Mutating a nanobody against a GntR family transcriptional regulator

The target is a GntR family transcriptional regulator from Bacillota, possibly a single domain of it: MEILISYQSKDPIYIQIVSQIKKLVLDGKLKHGDSIPAMRSLAKDLNVSVITVQKAYEILRDEGFLNTVVGKGTFVEMPEMHDLKINQKANLITKIDETIKFAYINGFNSDEFLDLVNLQVKLFDDMRKEK

The starting nanobody, numbered sequentially rather than by an antibody scheme, is: EVQLVESGGGLVQPGGSLRLSCAASGFTFSSYDMAWFRQAPGKEREFVAESIGRDSTRYGASVVGRFTMSRDDSKNTVYLQMNSLRAEDTAVYYCAAARIIPDDGIELYWGQGTLVTVSS

Predicted structure:
């Protein structure tokens, strides 16, 4: 499992760990039932405290990406993709609302905003197709 | 009974300094990783500094170069020297102690917090 910590990032280290493990699970590089490193092993490998790793693992467990079995360890859990979308929809709507407000305050009308959104989605999709 | 008690918070002007202390009792201090976190109103608890055993100290990007963490195992105490304080450093500062136990378990303890206010 490869995790890259940036001390120059605005994101706290535990958020960086959470984000990268979630990406590995969602990309299929960590599969349902895979064991993940013990917290001390990951803390040693990343040169961070066990407190930081524990906070990351707690968030991942709460969001349904990890499951801990007493006496066995901690394992990857693959949330149902439908359930994941439901849980994140409200957050996405909030971000969209913020973006719409920014556009309107700065003088973009609805057509201009929608054209920009369509263009950016296409550009992002083209970037992902390149590998 | 395990206790972590923070002290040294208060009101300070921008550019000023404060030294926080966290006194620990009820466990073998030298076997624990120690850390400082902070929580500003309406925000998530943010990493500030950590001591991994006695020899390694890490800092959050927003405080590196300004804050210094140290620990004194003989007094069961960790310190946070905060210099060049800014308004965005205003928060409740929490001390934490942790060690790993078998089966990926953790013993994790938090103090009650001490308030630091940086204001003119």

All structures and effects on binding described here are computed predictions, not measurements.

Mutant 1. Changing I to E at position 100, in CDR3, leaves the nanobody about as good a predicted binder as before. A hydrophobic side chain becomes an acidic one, but neither version docks in a reliable orientation, so no contacts can be compared. The parent sequence stays unchanged.

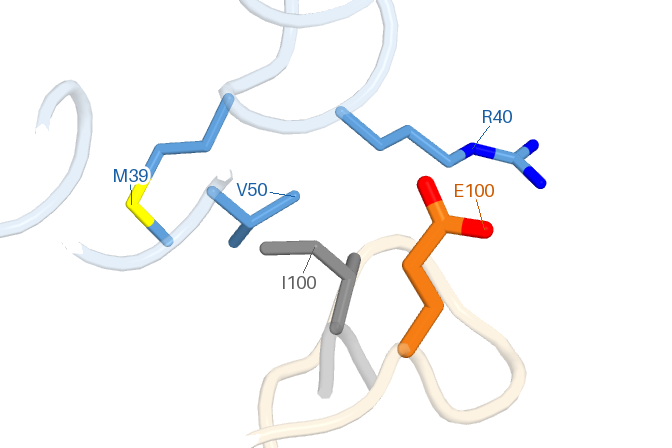
I to E at binder position 100, with the old side chain gray, the new one orange, and target M39, R40 and V50 blue. Throughout, dashed lines are the polar contacts of just the one model drawn; the discussion ignores those that don't recur across predictions.

Mutant 2. When D to S at position 104 is introduced into CDR3, the predicted complex is weaker. The mutation shortens the side chain and removes a negative charge. The docking is uncertain both before and after, so the cause is unknown. D104 is retained.

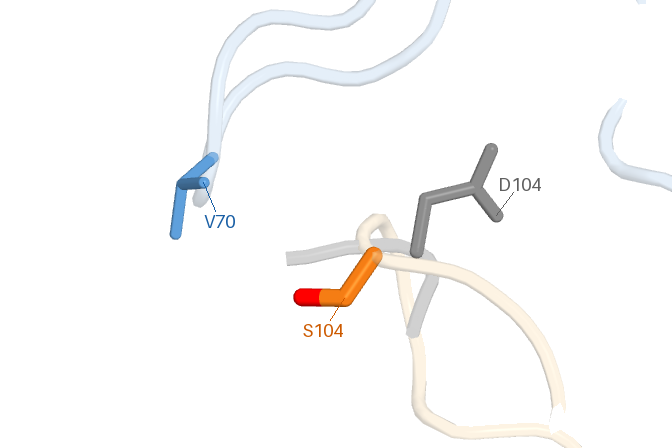
D to S at binder position 104 near target V70, with the old binder laid onto the new pose.

Mutant 3. After R to I at position 58, in CDR2, predicted binding improves. The nanobody now settles into a defined orientation, with I58 resting against N47 in a target loop. A compact hydrophobic side chain plausibly fits this surface better than a long, charged one. This mutant becomes the parent sequence.

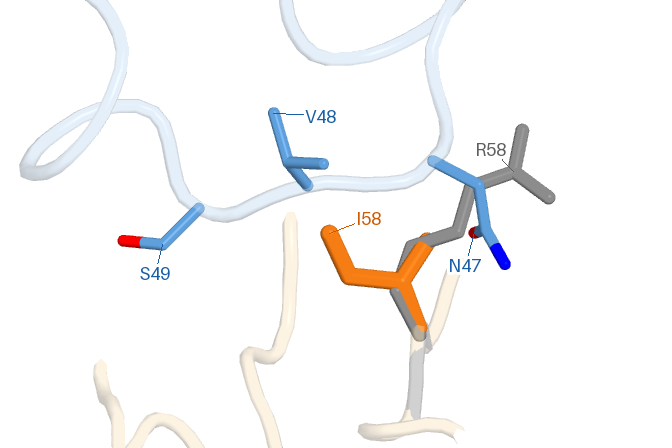
R to I at binder position 58 near target N47, V48 and S49, with the old binder laid onto the new pose.

Mutant 4. This mutant combines I to Y at position 58, D to V at position 103 and L to W at position 108, and is predicted to bind far more weakly than the parent sequence. In the parent, I58 touches target N47, and L108 in CDR3 touches target I51. D103, also in CDR3, lies against target T68 and V70 and hydrogen-bonds to the G71 backbone. The mutant has no reliable docking. The larger rings may crowd the interface, and valine cannot make that side-chain hydrogen bond, but the effects cannot be separated. All three mutations are discarded.

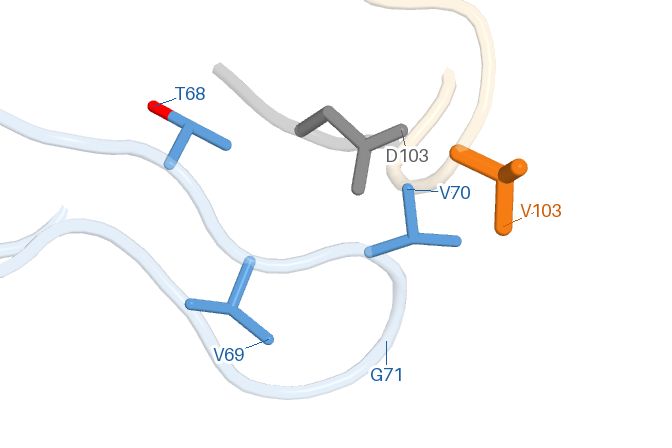
D to V at binder position 103 near target T68, V69, V70 and G71, with the mutant laid onto the earlier design's pose.

Mutant 5. With I to L at position 106, in CDR3, engagement with the target is expected to strengthen. Both side chains lie against I51 and Q54 on a target helix, so the contacts alone do not explain the gain. Leucine branches farther from the backbone and may fit the same surface more comfortably. L106 joins the parent sequence.

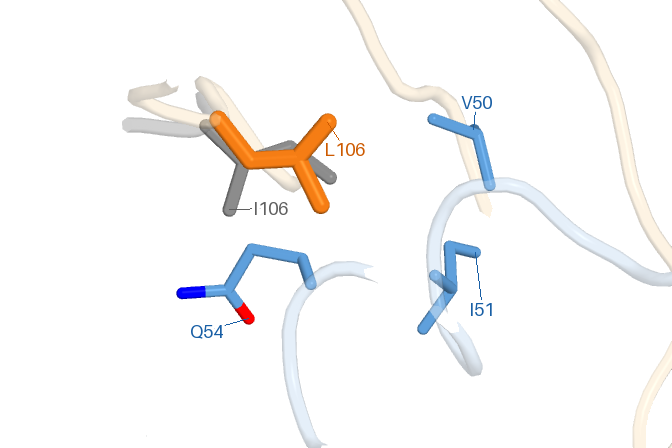
I to L at binder position 106, beside target V50, I51 and Q54.

Mutant 6. The mutant with D to G at position 103 is predicted to bind less tightly than the parent sequence. D103 rests on target V70 and hydrogen-bonds to the G71 backbone, whereas glycine only grazes the stretch from T68 to G71. Losing those contacts probably accounts for the decline in this parent. D103 stays.

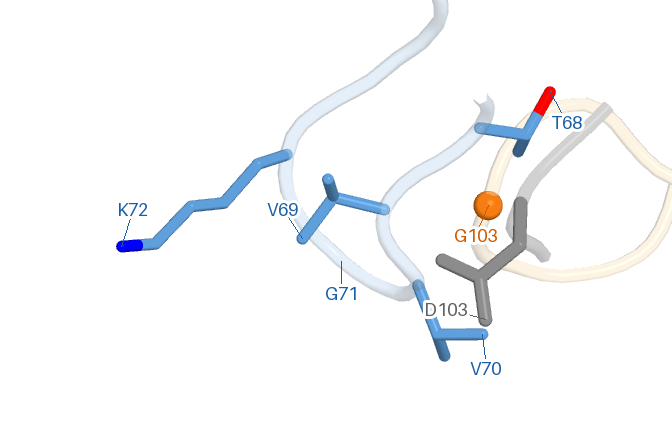
D to G at binder position 103, beside target residues T68 through K72.

Mutant 7. Together, S to D at position 31, T to I at position 57 and A to P at position 98 make the nanobody a far stronger predicted binder. Positions 31 in CDR1 and 57 in CDR2 have no lasting target contact before or after. In CDR3, A98 touches target I51, while P98 reaches both V50 and I51. Proline offers more nonpolar surface and may also stiffen the loop.

Elsewhere, binder F47 gains contact with target V48, binder I52 meets target R40, and binder D104 forms a backbone hydrogen bond with target Q54. Binder I100 leaves target V50, and D103 loses its bond to target G71. P98 is the most visible contributor, but no mutant tests it alone, so the credit belongs to the set. All three mutations enter the parent sequence.

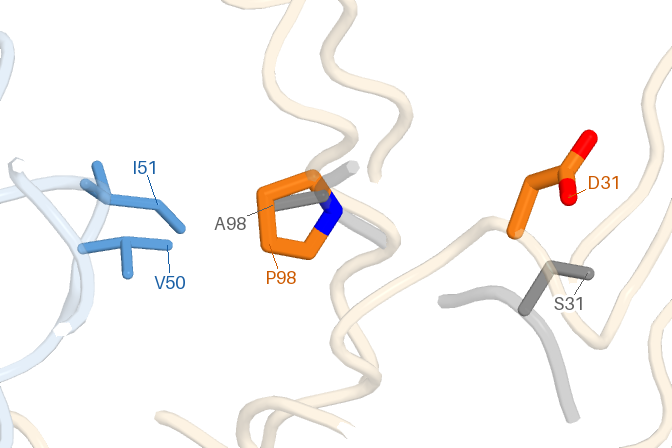
A to P at binder position 98 and S to D at position 31, shown with target V50 and I51.

Mutant 8. When L to M at position 108 is introduced, the modelled complex is much weaker. Methionine still touches target I51, but the binder's framework residues F37 and W110 lose contact with target S49 and I51, respectively. New contacts, from binder I52 to target A43 and binder I100 to target V50, evidently do not compensate. Branched leucine may support the surrounding packing better than flexible methionine, and it is kept.

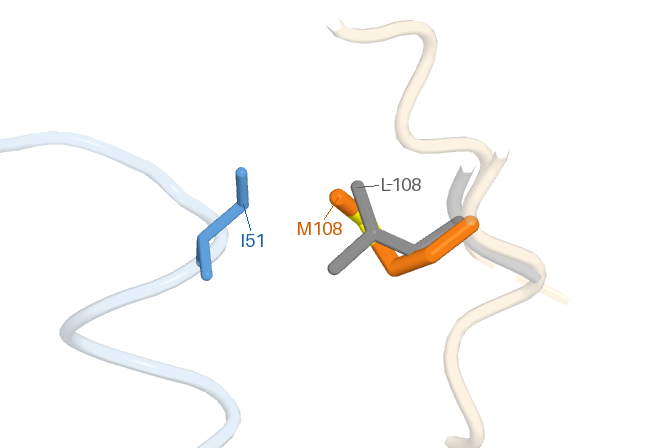
L to M at binder position 108, beside target I51.

Mutant 9. After G to P at position 105, in CDR3, predicted binding falls sharply. G105 only brushes target M39 and Q54, yet with proline the nanobody has no dependable orientation. Glycine permits backbone angles that proline cannot adopt, so it may let the loop position its neighbors D104 and L106. The parent sequence keeps G105.

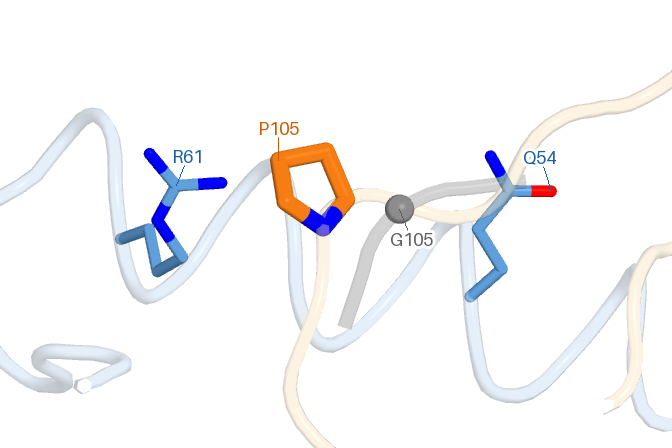
G to P at binder position 105, shown with target Q54 and R61.

Mutant 10. The mutant with E to N at position 50, in CDR2, is predicted to bind far more weakly than the parent sequence. Binder E50 lies against target S49 and hydrogen-bonds both to it and to the backbone of target V50. With asparagine, the docking becomes uncertain. This side chain is both shorter and uncharged, and this mutant alone cannot show which difference matters. E50 is retained.

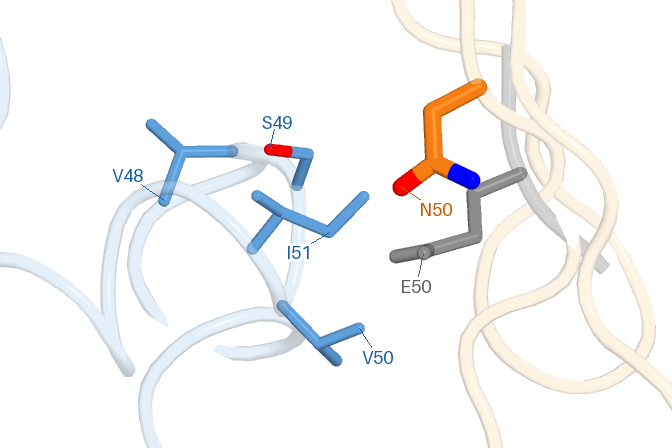
E to N at binder position 50, shown with target V48, S49, V50 and I51.

Mutant 11. With I to T at position 58, engagement with the target is expected to weaken greatly. I58 now covers target N47 and V48, but the smaller, more polar threonine reaches only N47. Binder I52 also loses target K44, and D104 loses its backbone bond to target Q54, although the I100 contact with target V50 and the D103 bond to target G71 return. Nonpolar contact with V48 appears to help seat the whole nanobody. I58 stays.

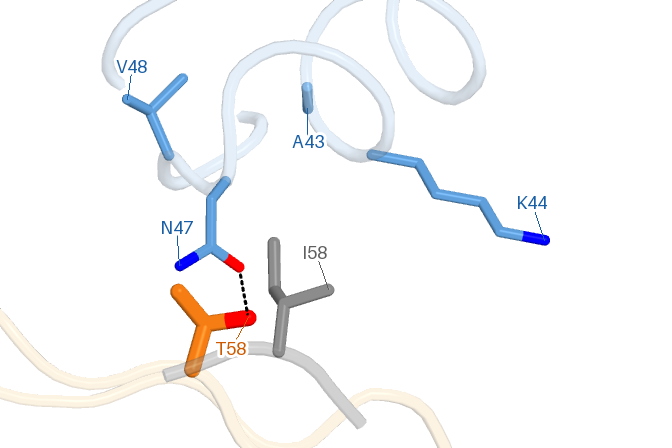
I to T at binder position 58, beside target A43, K44, N47 and V48.

Mutant 12. A mutant carrying R to G at position 54, I to R at position 58 and I to V at position 100 is predicted to bind much less tightly than the parent sequence. Binder position 54, in CDR2, makes no steady contact in either form, and V100 touches target M39 and R40 just as I100 does. R58 trades isoleucine's packing on target N47 and V48 for contact with K44 and hydrogen bonds to the A43 and V48 backbones. Binder Y59 gains a backbone bond with target N47, and D103 one with G71, while I52 loses target K44 and D104 its bond to Q54. Position 58 changes its contacts most, but this mutant does not isolate it. None of the mutations is kept.

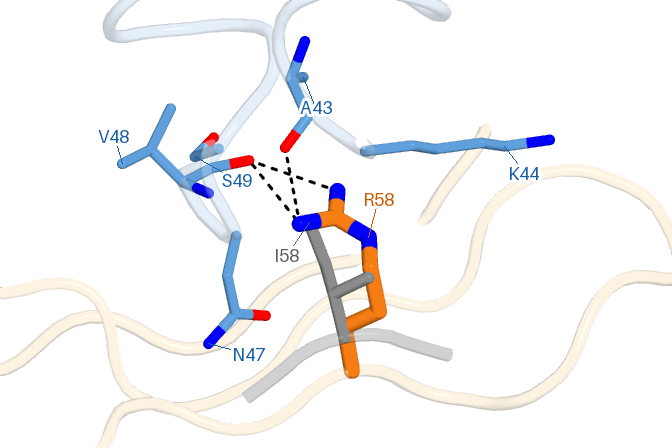
I to R at binder position 58, shown with target A43, K44, N47, V48 and S49.

Mutant 13. On its own, I to R at position 58 leaves the nanobody a far weaker predicted binder. Arginine again hydrogen-bonds to the backbones of target A43 and V48, and here touches V48 but not N47. The surrounding contacts shift as they do with threonine, and binder D103 also leaves target T68. This mutation is therefore enough to produce a large loss like that of mutant 12. Added hydrogen bonds do not seem to replace isoleucine's nonpolar fit, and I58 remains.

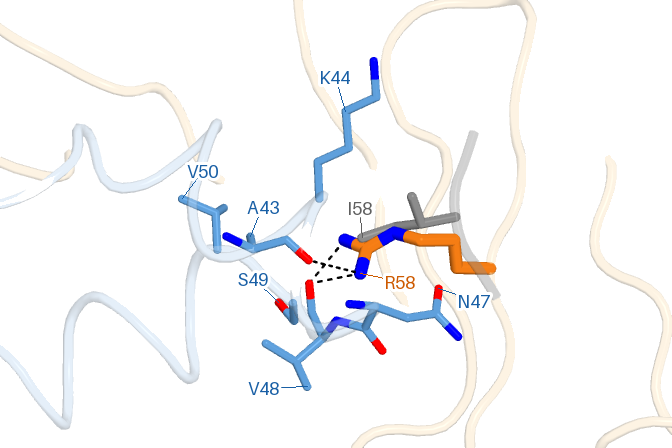
I to R at binder position 58, beside target A43, K44 and N47 through V50.

Mutant 14. When I to V at position 100, P to A at position 102 and D to G at position 103 are introduced together into CDR3, the predicted complex is about as tight as before. V100 preserves the contacts with target M39 and R40. A102 grazes target V70, where P102 has no steady partner, and G103 exchanges aspartate's packing on target T68 for faint contacts with R61, T68 and V70. In CDR2, I52 gains target A43 and S56 gains K44.

Glycine at 103 may cost less than in mutant 6 because this parent already lacks the bond to target G71, though the other mutations could be compensating. The parent sequence is unchanged.

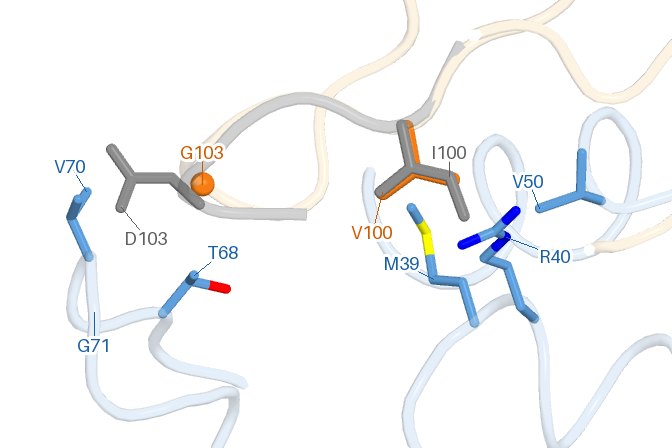
I to V at binder position 100 and D to G at position 103, with target M39, R40, V50, T68, V70 and G71.

Mutant 15. After E to Q at position 50, predicted binding holds roughly level. Glutamine keeps the hydrogen bonds to target S49 and the V50 backbone, while its packing moves from S49 to V50. Binder S56 also gains contact with target K44. Since glutamine matches glutamate in length but is neutral, the loss with asparagine probably reflects reach rather than charge. The parent sequence keeps E50.

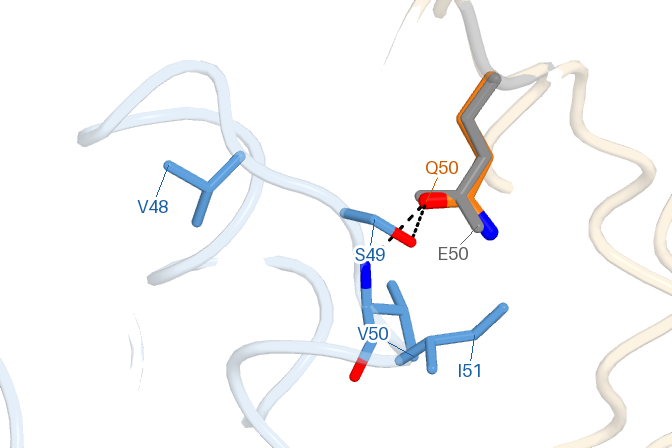
E to Q at binder position 50, shown with target V48, S49, V50 and I51.

The best design is mutant 7, which carries D31, I57, I58, P98 and L106. It is predicted to bind far better than the starting nanobody, with moderate confidence in the modelled interface. Its sequence is: EVQLVESGGGLVQPGGSLRLSCAASGFTFSDYDMAWFRQAPGKEREFVAESIGRDSIIYGASVVGRFTMSRDDSKNTVYLQMNSLRAEDTAVYYCAAPRIIPDDGLELYWGQGTLVTVSS

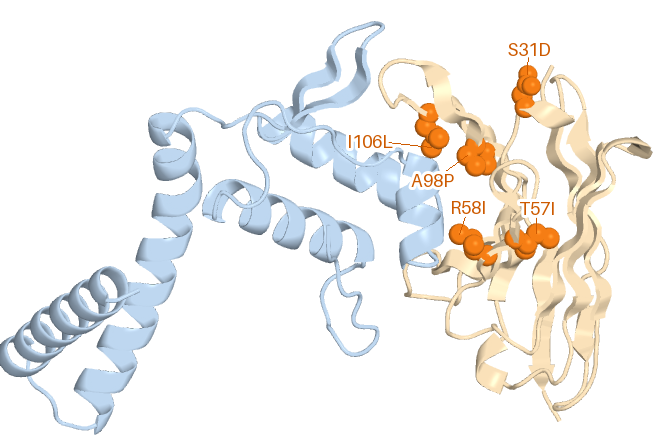
The final complex, with the target pale blue, the binder pale orange, and side chains that differ from the start as orange spheres.

The predictions favor a binder that surrounds target I51 with nonpolar side chains, here F37, P98, L106, L108 and W110. Shape matters, with leucine preferred to isoleucine at 106 and to methionine at 108. The adjoining target loop, N47 to S49, suits hydrophobic packing from binder I58 and F47. It also calls for a polar side chain at binder position 50, E or Q, long enough to hydrogen-bond to target S49 and the V50 backbone.

Around this center, binder I52 and I100 cover target M39, R40 and K44 between them, and binder D33 forms a salt bridge with R40, although positions 33 and 52 are untested. Binder D104 makes hydrogen bonds with target Q54, R61 and T74, and is best kept along with the flexible G105. Positions 100, 102 and 103 appear more forgiving, at least when changed together. The predictions argue against R or T at binder position 58, N at 50, S at 104, P at 105 and M at 108, and against trading close nonpolar packing for extra hydrogen bonds.